The target is thioredoxin from Bacteroidota: MKKILFLLLTVFTVSTACSHTPKSSVEVAQAEGSKVIHLTEAEFLQKVYDYKKNPDEWVFAGDKPAIVDFYATWCGPCRQVAPILEELAKEYDGKIVIYKIDTDKEQGLAAAFGIRSIPTILFIPQQGKPQVAQGALPKEELKKAIDEFLLGGK

The starting binder is a nanobody (VHH), numbered sequentially along its chain: QVQLVESGGGLVQAGDSLRLSCAASGRTDDIRRMAWFRQAPGKEREFVAAISGKSGKTYYADSVRGRFTISKDNAKNTVNLRMNSLKSEDTAIYYCAARTIISFGSVYSAEAYDYWGQGTQVTVSS

Here is the predicted structure of the unmutated complex.
Amino acid sequence: MKKILFLLLTVFTVSTACSHTPKSSVEVAQAEGSKVIHLTEAEFLQKVYDYKKNPDEWVFAGDKPAIVDFYATWCGPCRQVAPILEELAKEYDGKIVIYKIDTDKEQGLAAAFGIRSIPTILFIPQQGKPQVAQGALPKEELKKAIDEFLLGGK
Amino acid sequence: QVQLVESGGGLVQAGDSLRLSCAASGRTDDIRRMAWFRQAPGKEREFVAAISGKSGKTYYADSVRGRFTISKDNAKNTVNLRMNSLKSEDTAIYYCAARTIISFGSVYSAEAYDYWGQGTQVTVSS
Repeated sequence: MKKILFLLLTVFTVSTACSHTPKSSVEVAQAEGSKVIHLTEAEFLQKVYDYKKNPDEWVFAGDKPAIVDFYATWCGPCRQVAPILEELAKEYDGKIVIYKIDTDKEQGLAAAFGIRSIPTILFIPQQGKPQVAQGALPKEELKKAIDEFLLGGK
Repeated sequence: QVQLVESGGGLVQAGDSLRLSCAASGRTDDIRRMAWFRQAPGKEREFVAAISGKSGKTYYADSVRGRFTISKDNAKNTVNLRMNSLKSEDTAIYYCAARTIISFGSVYSAEAYDYWGQGTQVTVSS
């Protein structure tokens, strides 16, 4: 499931009890104009890999292959790769999901993955173990990894 | 931080058995895999055996499969290597290694391990 949809059925004013008092669903709003999704540690556990529950073995939680970009706002090479990932997220919409994680905000997650240089990019296939690349990659290399590793023959 | 201390090395004769132990201390809850590597004089460090954290899955180099057994004692935070049918080719410094970060590198590669012990000498005389 990629979205928890809202329901906003019929809102009757009879009482405030039936209005939008409960915001009970987890809404994941896709960013307008950007297909790259920012993750917190809690969202990473839920959508990618709960390494607290499965500390010994990789268990992918997603239903599509994914890319995870570990970055920081001060990082020049990260800024170089970011627009390329935005282009690829649009180009491969529906086939892969691209996430990004701010290592300054998500220090526990960065530490768990031993992130020592940025950008660090995970390529996560639907089945099997991820591969890791360090440093900014040109679009051609990223696209090759998507086509050959994540999608395996398209 | 994790500290690893090996023990149990020594001088033995070919055909003998020996048991190495690696005691882990510090933030041992962070350990995801432990391994033994060895390095003979003039050679690169090579993989011997590994054991995964909770699952207990084991991995062996072909040269030791069937002769060596890796095991883990969770209560003592130790990993043991029982070495049977030792050969002169097994002479080396044996290193304990641990992986504490999430890594997808090969279990057989030294680069997949972020903490190392000081090593214990095993010498197998003919």

All structures and outcomes here are computed predictions about binding, and none has been measured.

The first mutant, R32K/F104Y, is predicted to be damaging compared with the starting design, which serves as the template, the best design so far. Lysine keeps the positive charge at position 32 in CDR1, while tyrosine adds a hydroxyl to an aromatic ring in CDR3. Neither design is placed reliably on the target, so no particular contact can be blamed. The template stays as it is.

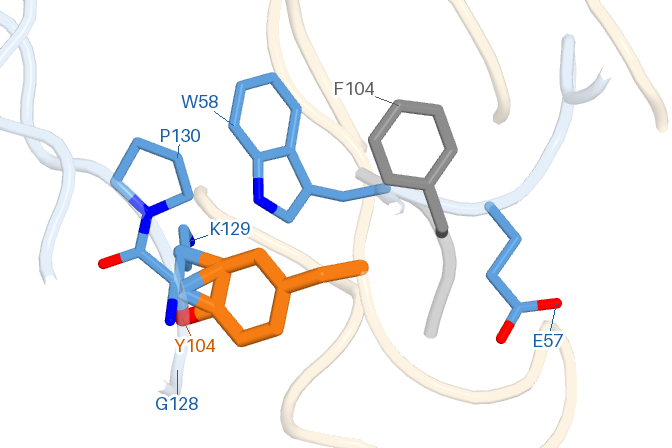
F104Y with target W58, K129 and P130, the old binder laid onto the new pose, showing the old side chain in gray, the new one in orange and target residues in blue. Throughout, dashed lines are the polar contacts of just the one model drawn; some don't hold up in repeat predictions, and the text doesn't count them.

For S52E/S55K, the predicted effect is negative. Two small CDR2 serines become long side chains of opposite charge. The loop may accommodate the bulk or the charges poorly, but with both poses uncertain this is only a guess. Both serines stay.

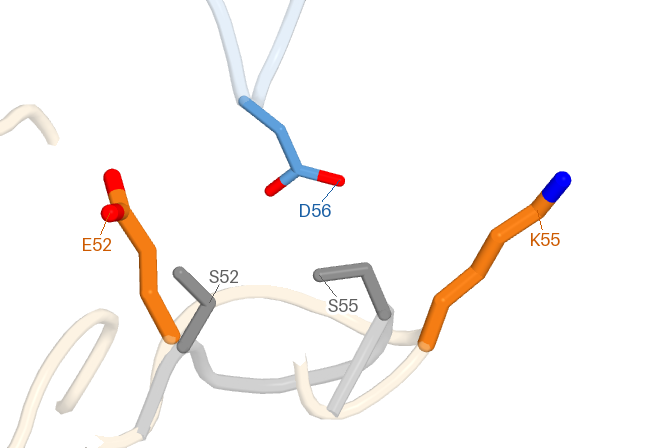
S52E/S55K and target D56, with the old binder laid onto the new pose.

K54R is predicted to be tolerated, with essentially no change. This CDR2 position remains long and positively charged as an amine gives way to a guanidinium group, which may be why the exchange matters so little. The binding mode is still unresolved, and the template keeps its lysine.

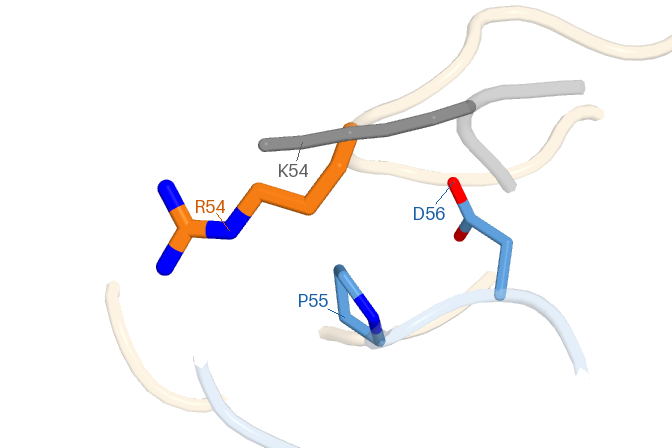
K54R with target P55 and D56.

The triple substitution S52R/G53L/F104Q is predicted to be damaging. It puts two large side chains into CDR2, one in place of a flexible glycine, and trades the CDR3 phenyl ring for a polar amide. Any of these could be costly, and there is no dependable pose to help separate them. None is kept.

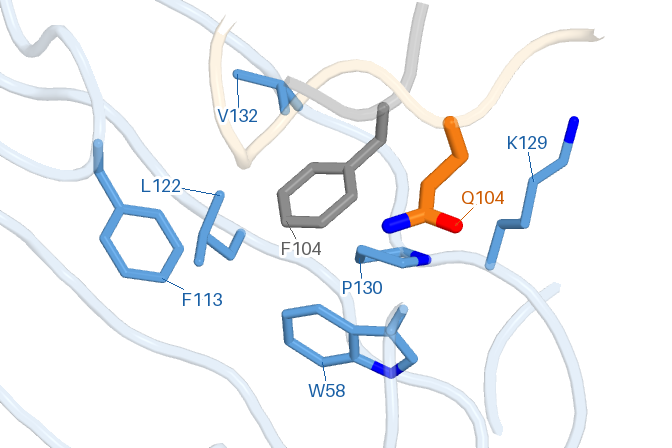
F104Q with target W58, F113, L122, P130 and V132.

S55M has a negative predicted effect and is set aside. Because it comes alone, the loss belongs to this CDR2 position. No contacts can be trusted here, but one inference is that a short side chain with a hydroxyl suits the site better than a long, hydrophobic one.

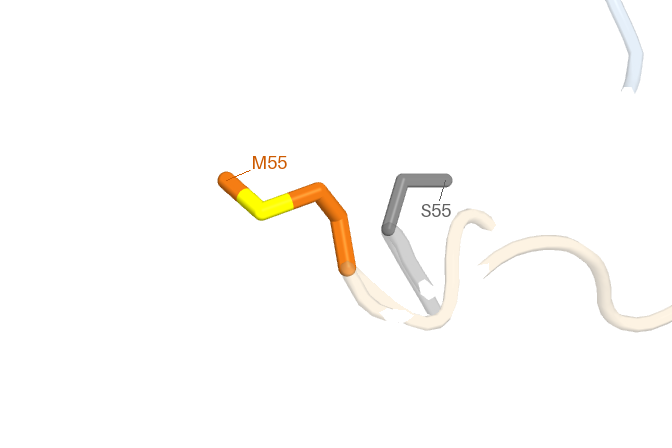
S55M, with the old binder laid onto the new pose and no target residue near enough to draw.

In CDR3, I101F/I102L is predicted to be damaging. Both positions stay hydrophobic, but the first gains a ring and the second has its branch moved farther from the backbone. Shape may therefore matter in at least one of them, although neither design settles into a convincing complex. The isoleucines remain.

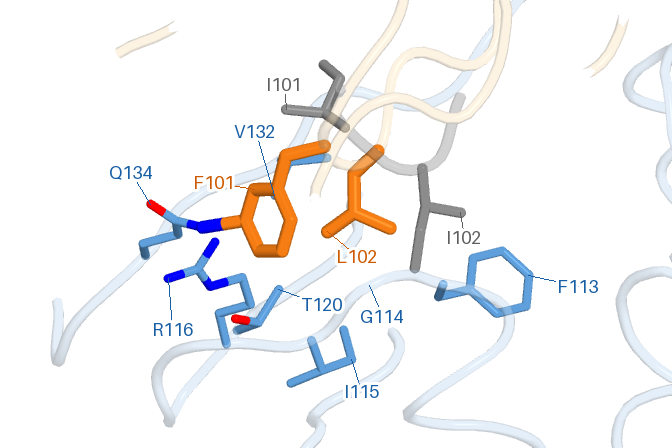
I101F/I102L with target F113, G114, I115 and V132, the old binder laid onto the new pose.

With R32T/F104W, the predicted effect is negative. CDR1 loses a positive charge, and the CDR3 phenyl ring grows into an indole. The placement on the target is too uncertain to show which change is responsible, and both are dropped.

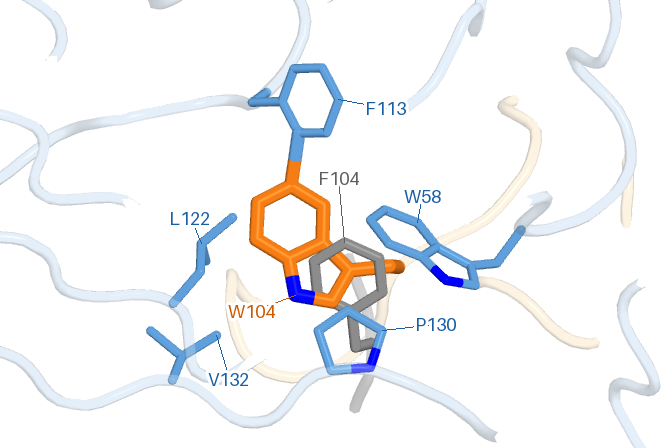
F104W with target W58, F113, L122, P130 and V132.

The mutant S55K/I101L is predicted to be damaging and is discarded. Lysine lengthens the side chain at 55, as methionine does, and leucine rearranges the carbons at 101 without changing their number. The result fits a dislike of long residues at 55, but the pairing and the lack of a reliable pose leave that open.

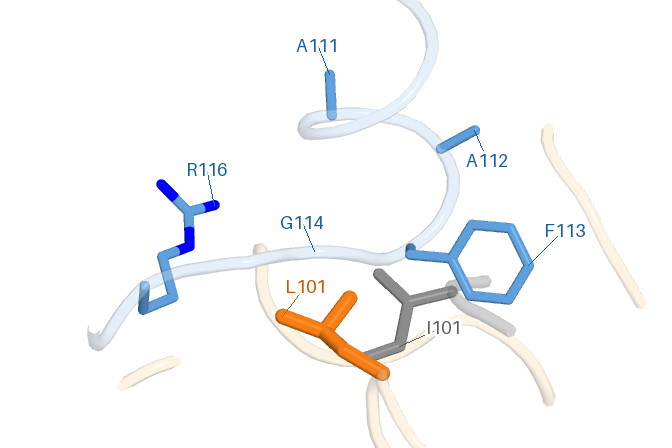
I101L with target A111, A112, F113 and G114.

R32L/K54R has a negative predicted effect. Since K54R alone is about neutral, suspicion falls on replacing the charged CDR1 arginine with a hydrophobic leucine, or on the combination. There are no trustworthy contacts to explain it, and the starting design remains the template.

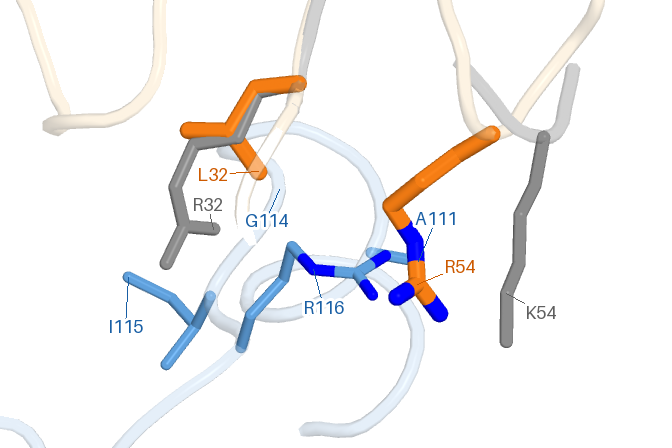
R32L/K54R with target A111, G114, I115 and R116, the old binder laid onto the new pose.

The mutant S55T/I101V is predicted to be advantageous and becomes the template. Where the starting design has no settled placement, this one adopts a well-defined pose. In CDR2, T55 forms a hydrogen bond with D56 in a target loop, and in CDR3, V101 rests against target G114. Threonine keeps serine's hydroxyl and adds a methyl group that may help orient it. Valine is one carbon smaller than isoleucine, which may let CDR3 sit closer to the exposed backbone of a glycine. Either substitution, or both, could account for the gain.

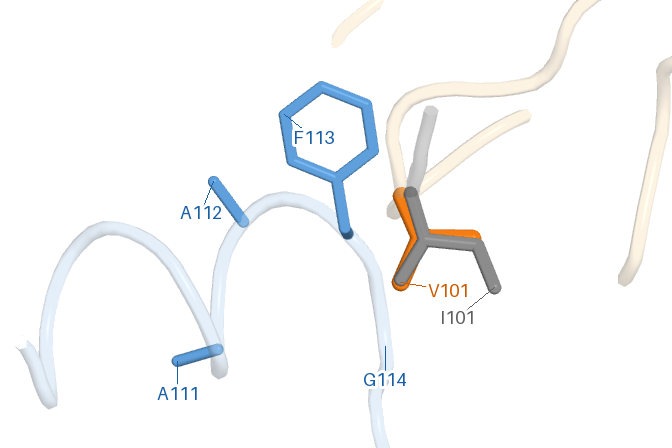
I101V with target A111, A112, F113 and G114.

On this template, R33K has a positive predicted effect and is carried forward. The CDR1 arginine forms a salt bridge with target D56 and a hydrogen bond to its backbone, whereas lysine keeps only the salt bridge. Elsewhere, however, binder T55 now packs against D56, and binder V101 reaches target F113. The slimmer lysine plausibly lets the neighboring loops fit more closely while preserving the charge pair. Losing a hydrogen bond at one residue need not make the whole interface worse.

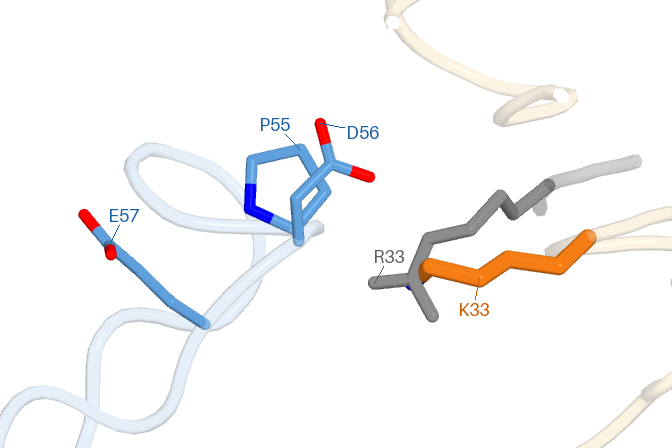
R33K with target P55, D56 and E57.

S106D/Y108D, both in CDR3, is predicted to be advantageous, and the pair joins the template. Neither original residue has a persistent contact with the target. The new D106 forms a salt bridge with K129 in a target loop, while D108 still has no steady partner. Pairing a carboxylate with that lysine is the likeliest source of the gain, though an indirect contribution from D108 cannot be excluded.

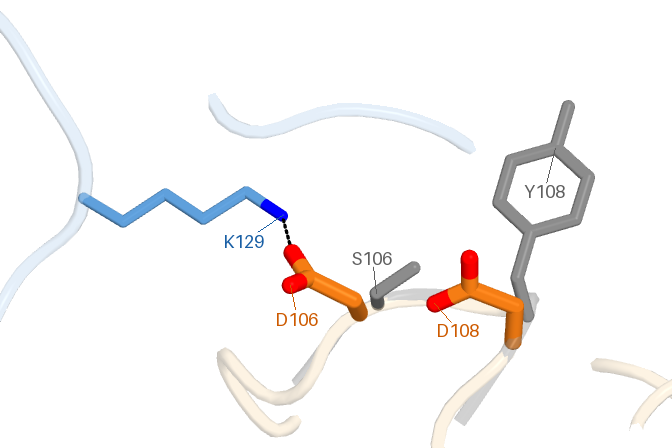
S106D/Y108D with target K129.

For K33R/V101Q/I102D, the predicted effect is strongly negative. In the current template, binder K33 only grazes target P55 and D56, and V101 lies against target F113 and G114. Binder I102 packs with target Y51, A112 and F113, and its backbone forms a hydrogen bond with that of A112. The mutant no longer has a reliable pose. An amide and a carboxylate would be costly to bury against this largely nonpolar patch, which could explain the collapse, but the mutant also reverses the favorable substitution at 33. The template is unchanged.

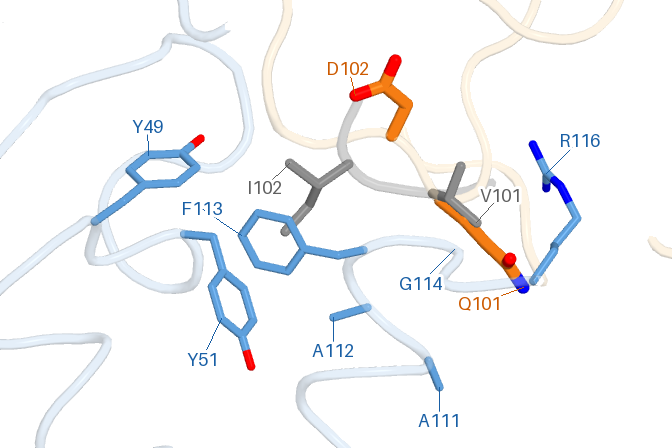
V101Q/I102D with target Y51, A112, F113 and G114.

K54E/F104Y is predicted to be severely damaging and is not kept. Glutamate at 54 still rests on target P55, as the lysine does, but it brings a negative charge close to target D56. Tyrosine at 104 touches the same target residues as phenylalanine: W58, F113, L122, P130 and V132. Binder K33 even gains packing against D56. With the contacts so well preserved, the likely costs are chemical: repulsion between two carboxylates, a hydroxyl placed in a hydrophobic pocket, or both.

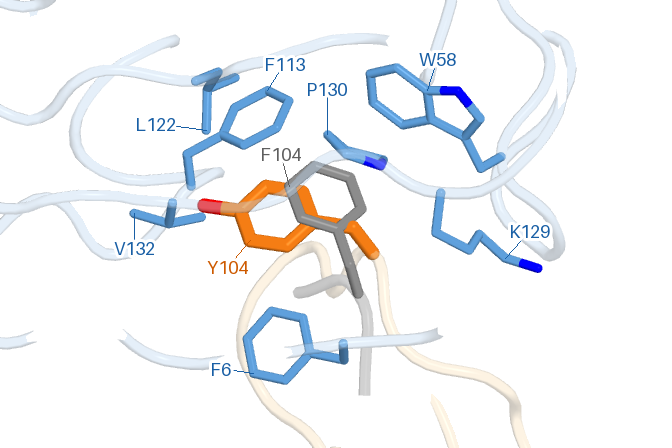
F104Y with target W58, F113, L122, P130 and V132.

Y59N/F104M has a large negative predicted effect. In CDR2, Y59 just brushes target D56, and the shorter asparagine makes no lasting contact. Methionine at 104 still meets target W58, F113, P130 and V132, but loses L122 on a target strand. A flexible chain probably fills this pocket less well than a flat ring, although the loss of Y59 may also contribute. Both aromatic residues stay in the template.

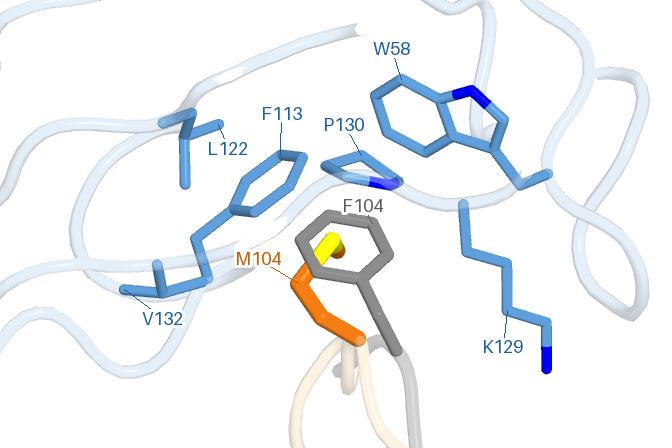
F104M with target W58, F113, L122, P130 and V132.

The triple substitution D30S/G105P/D114Q is predicted to be advantageous and gives a new template. The contacts do not explain why. Binder positions 30 in CDR1 and 114 in CDR3 have no stable target partner before or after, and position 105 only skims target K129 as either glycine or proline. Proline might stiffen CDR3 between F104 and D106, and removing two negative charges might ease the approach to the target's acidic loop, but both ideas are conjecture.

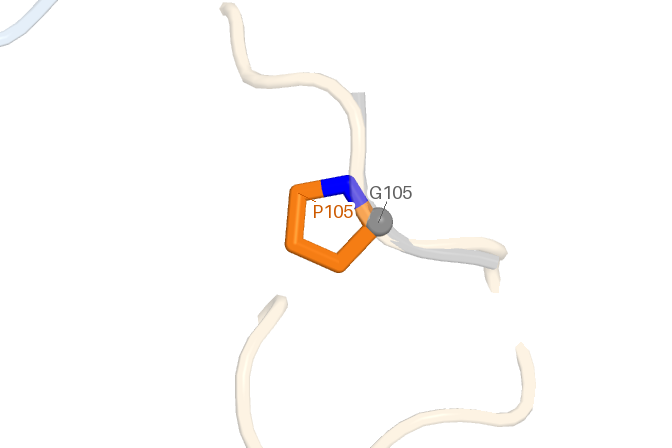
G105P, with no target residue near enough to draw.

With T55R/Y59N/D106T, the predicted effect is strongly negative, and the template stands. The substitutions remove the threonine that packs against and forms a hydrogen bond with target D56, the tyrosine that lightly touches that residue, and the aspartate paired with target K129. The mutant cannot be placed with any confidence. Arginine might seem a natural partner for D56, yet it may be too long for a site that threonine fits. The lost salt bridge at 106 is an equally plausible cause.

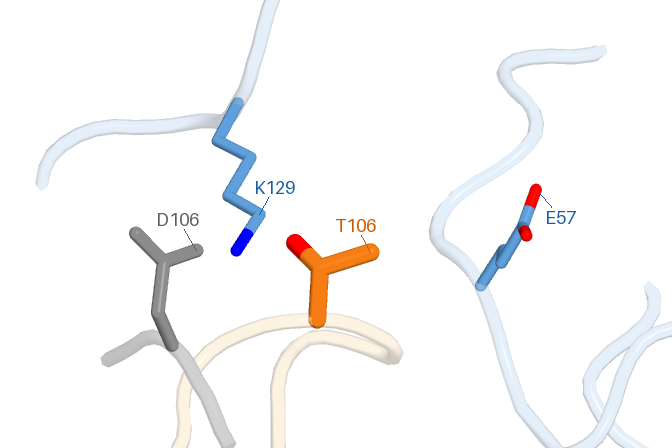
D106T with target E57 and K129, the mutant laid onto the earlier design's pose.

The best design overall carries D30S/R33K/S55T/I101V/G105P/S106D/Y108D/D114Q. It is predicted to be far better than the starting nanobody, and its interface is modelled with confidence.

Its sequence is: QVQLVESGGGLVQAGDSLRLSCAASGRTDSIRKMAWFRQAPGKEREFVAAISGKTGKTYYADSVRGRFTISKDNAKNTVNLRMNSLKSEDTAIYYCAARTVISFPDVDSAEAYQYWGQGTQVTVSS

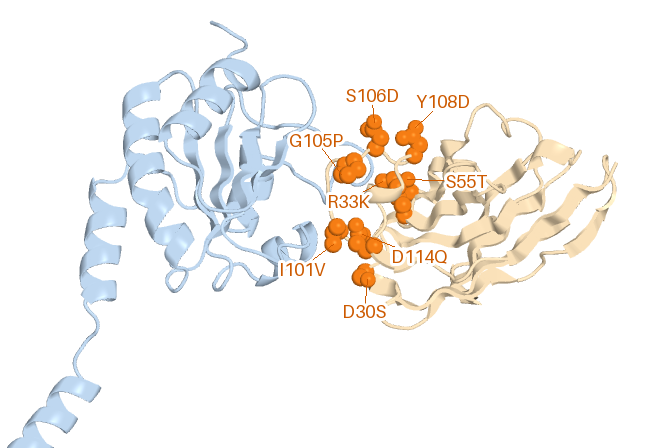
The whole final complex, with the target in pale blue, the binder in pale orange and the side chains that differ from the start as orange spheres.

The predictions favor a binder with a hydrophobic center in CDR3 and polar partners on either side. Binder F104 occupies the pocket formed by target W58, F113, L122, P130 and V132, while its backbone forms a hydrogen bond with target K129. Binder I102 covers target Y51, A112 and F113 and pairs backbone to backbone with A112, and the compact V101 fits against target F113 and G114. Phenylalanine at 104 and beta-branched aliphatic residues at 101 and 102 are thus the favored choices. Beside them, an aspartate at 106 complements target K129.

The target loop containing P55, D56 and E57 is best met, in these models, by positive charges and small hydroxyl groups. Binder K33 forms a salt bridge with D56 in the final design, and its advantage over arginine is the only gain traced to a single substitution. Binder S52 and T55 form hydrogen bonds with the same aspartate, K57 pairs with target E57, and K54 lies against target P55.

The predictions argue against long side chains at binder positions 52 and 55, an acidic residue at 54, polar residues at 101 and 102, and giving up the negative charge at 106. Every mutant that replaces F104, whether with tyrosine, tryptophan, glutamine or methionine, also fares worse. Apart from S55M, these warnings come from mutants with several substitutions, so they are best treated as consistent patterns whose individual causes remain inferred.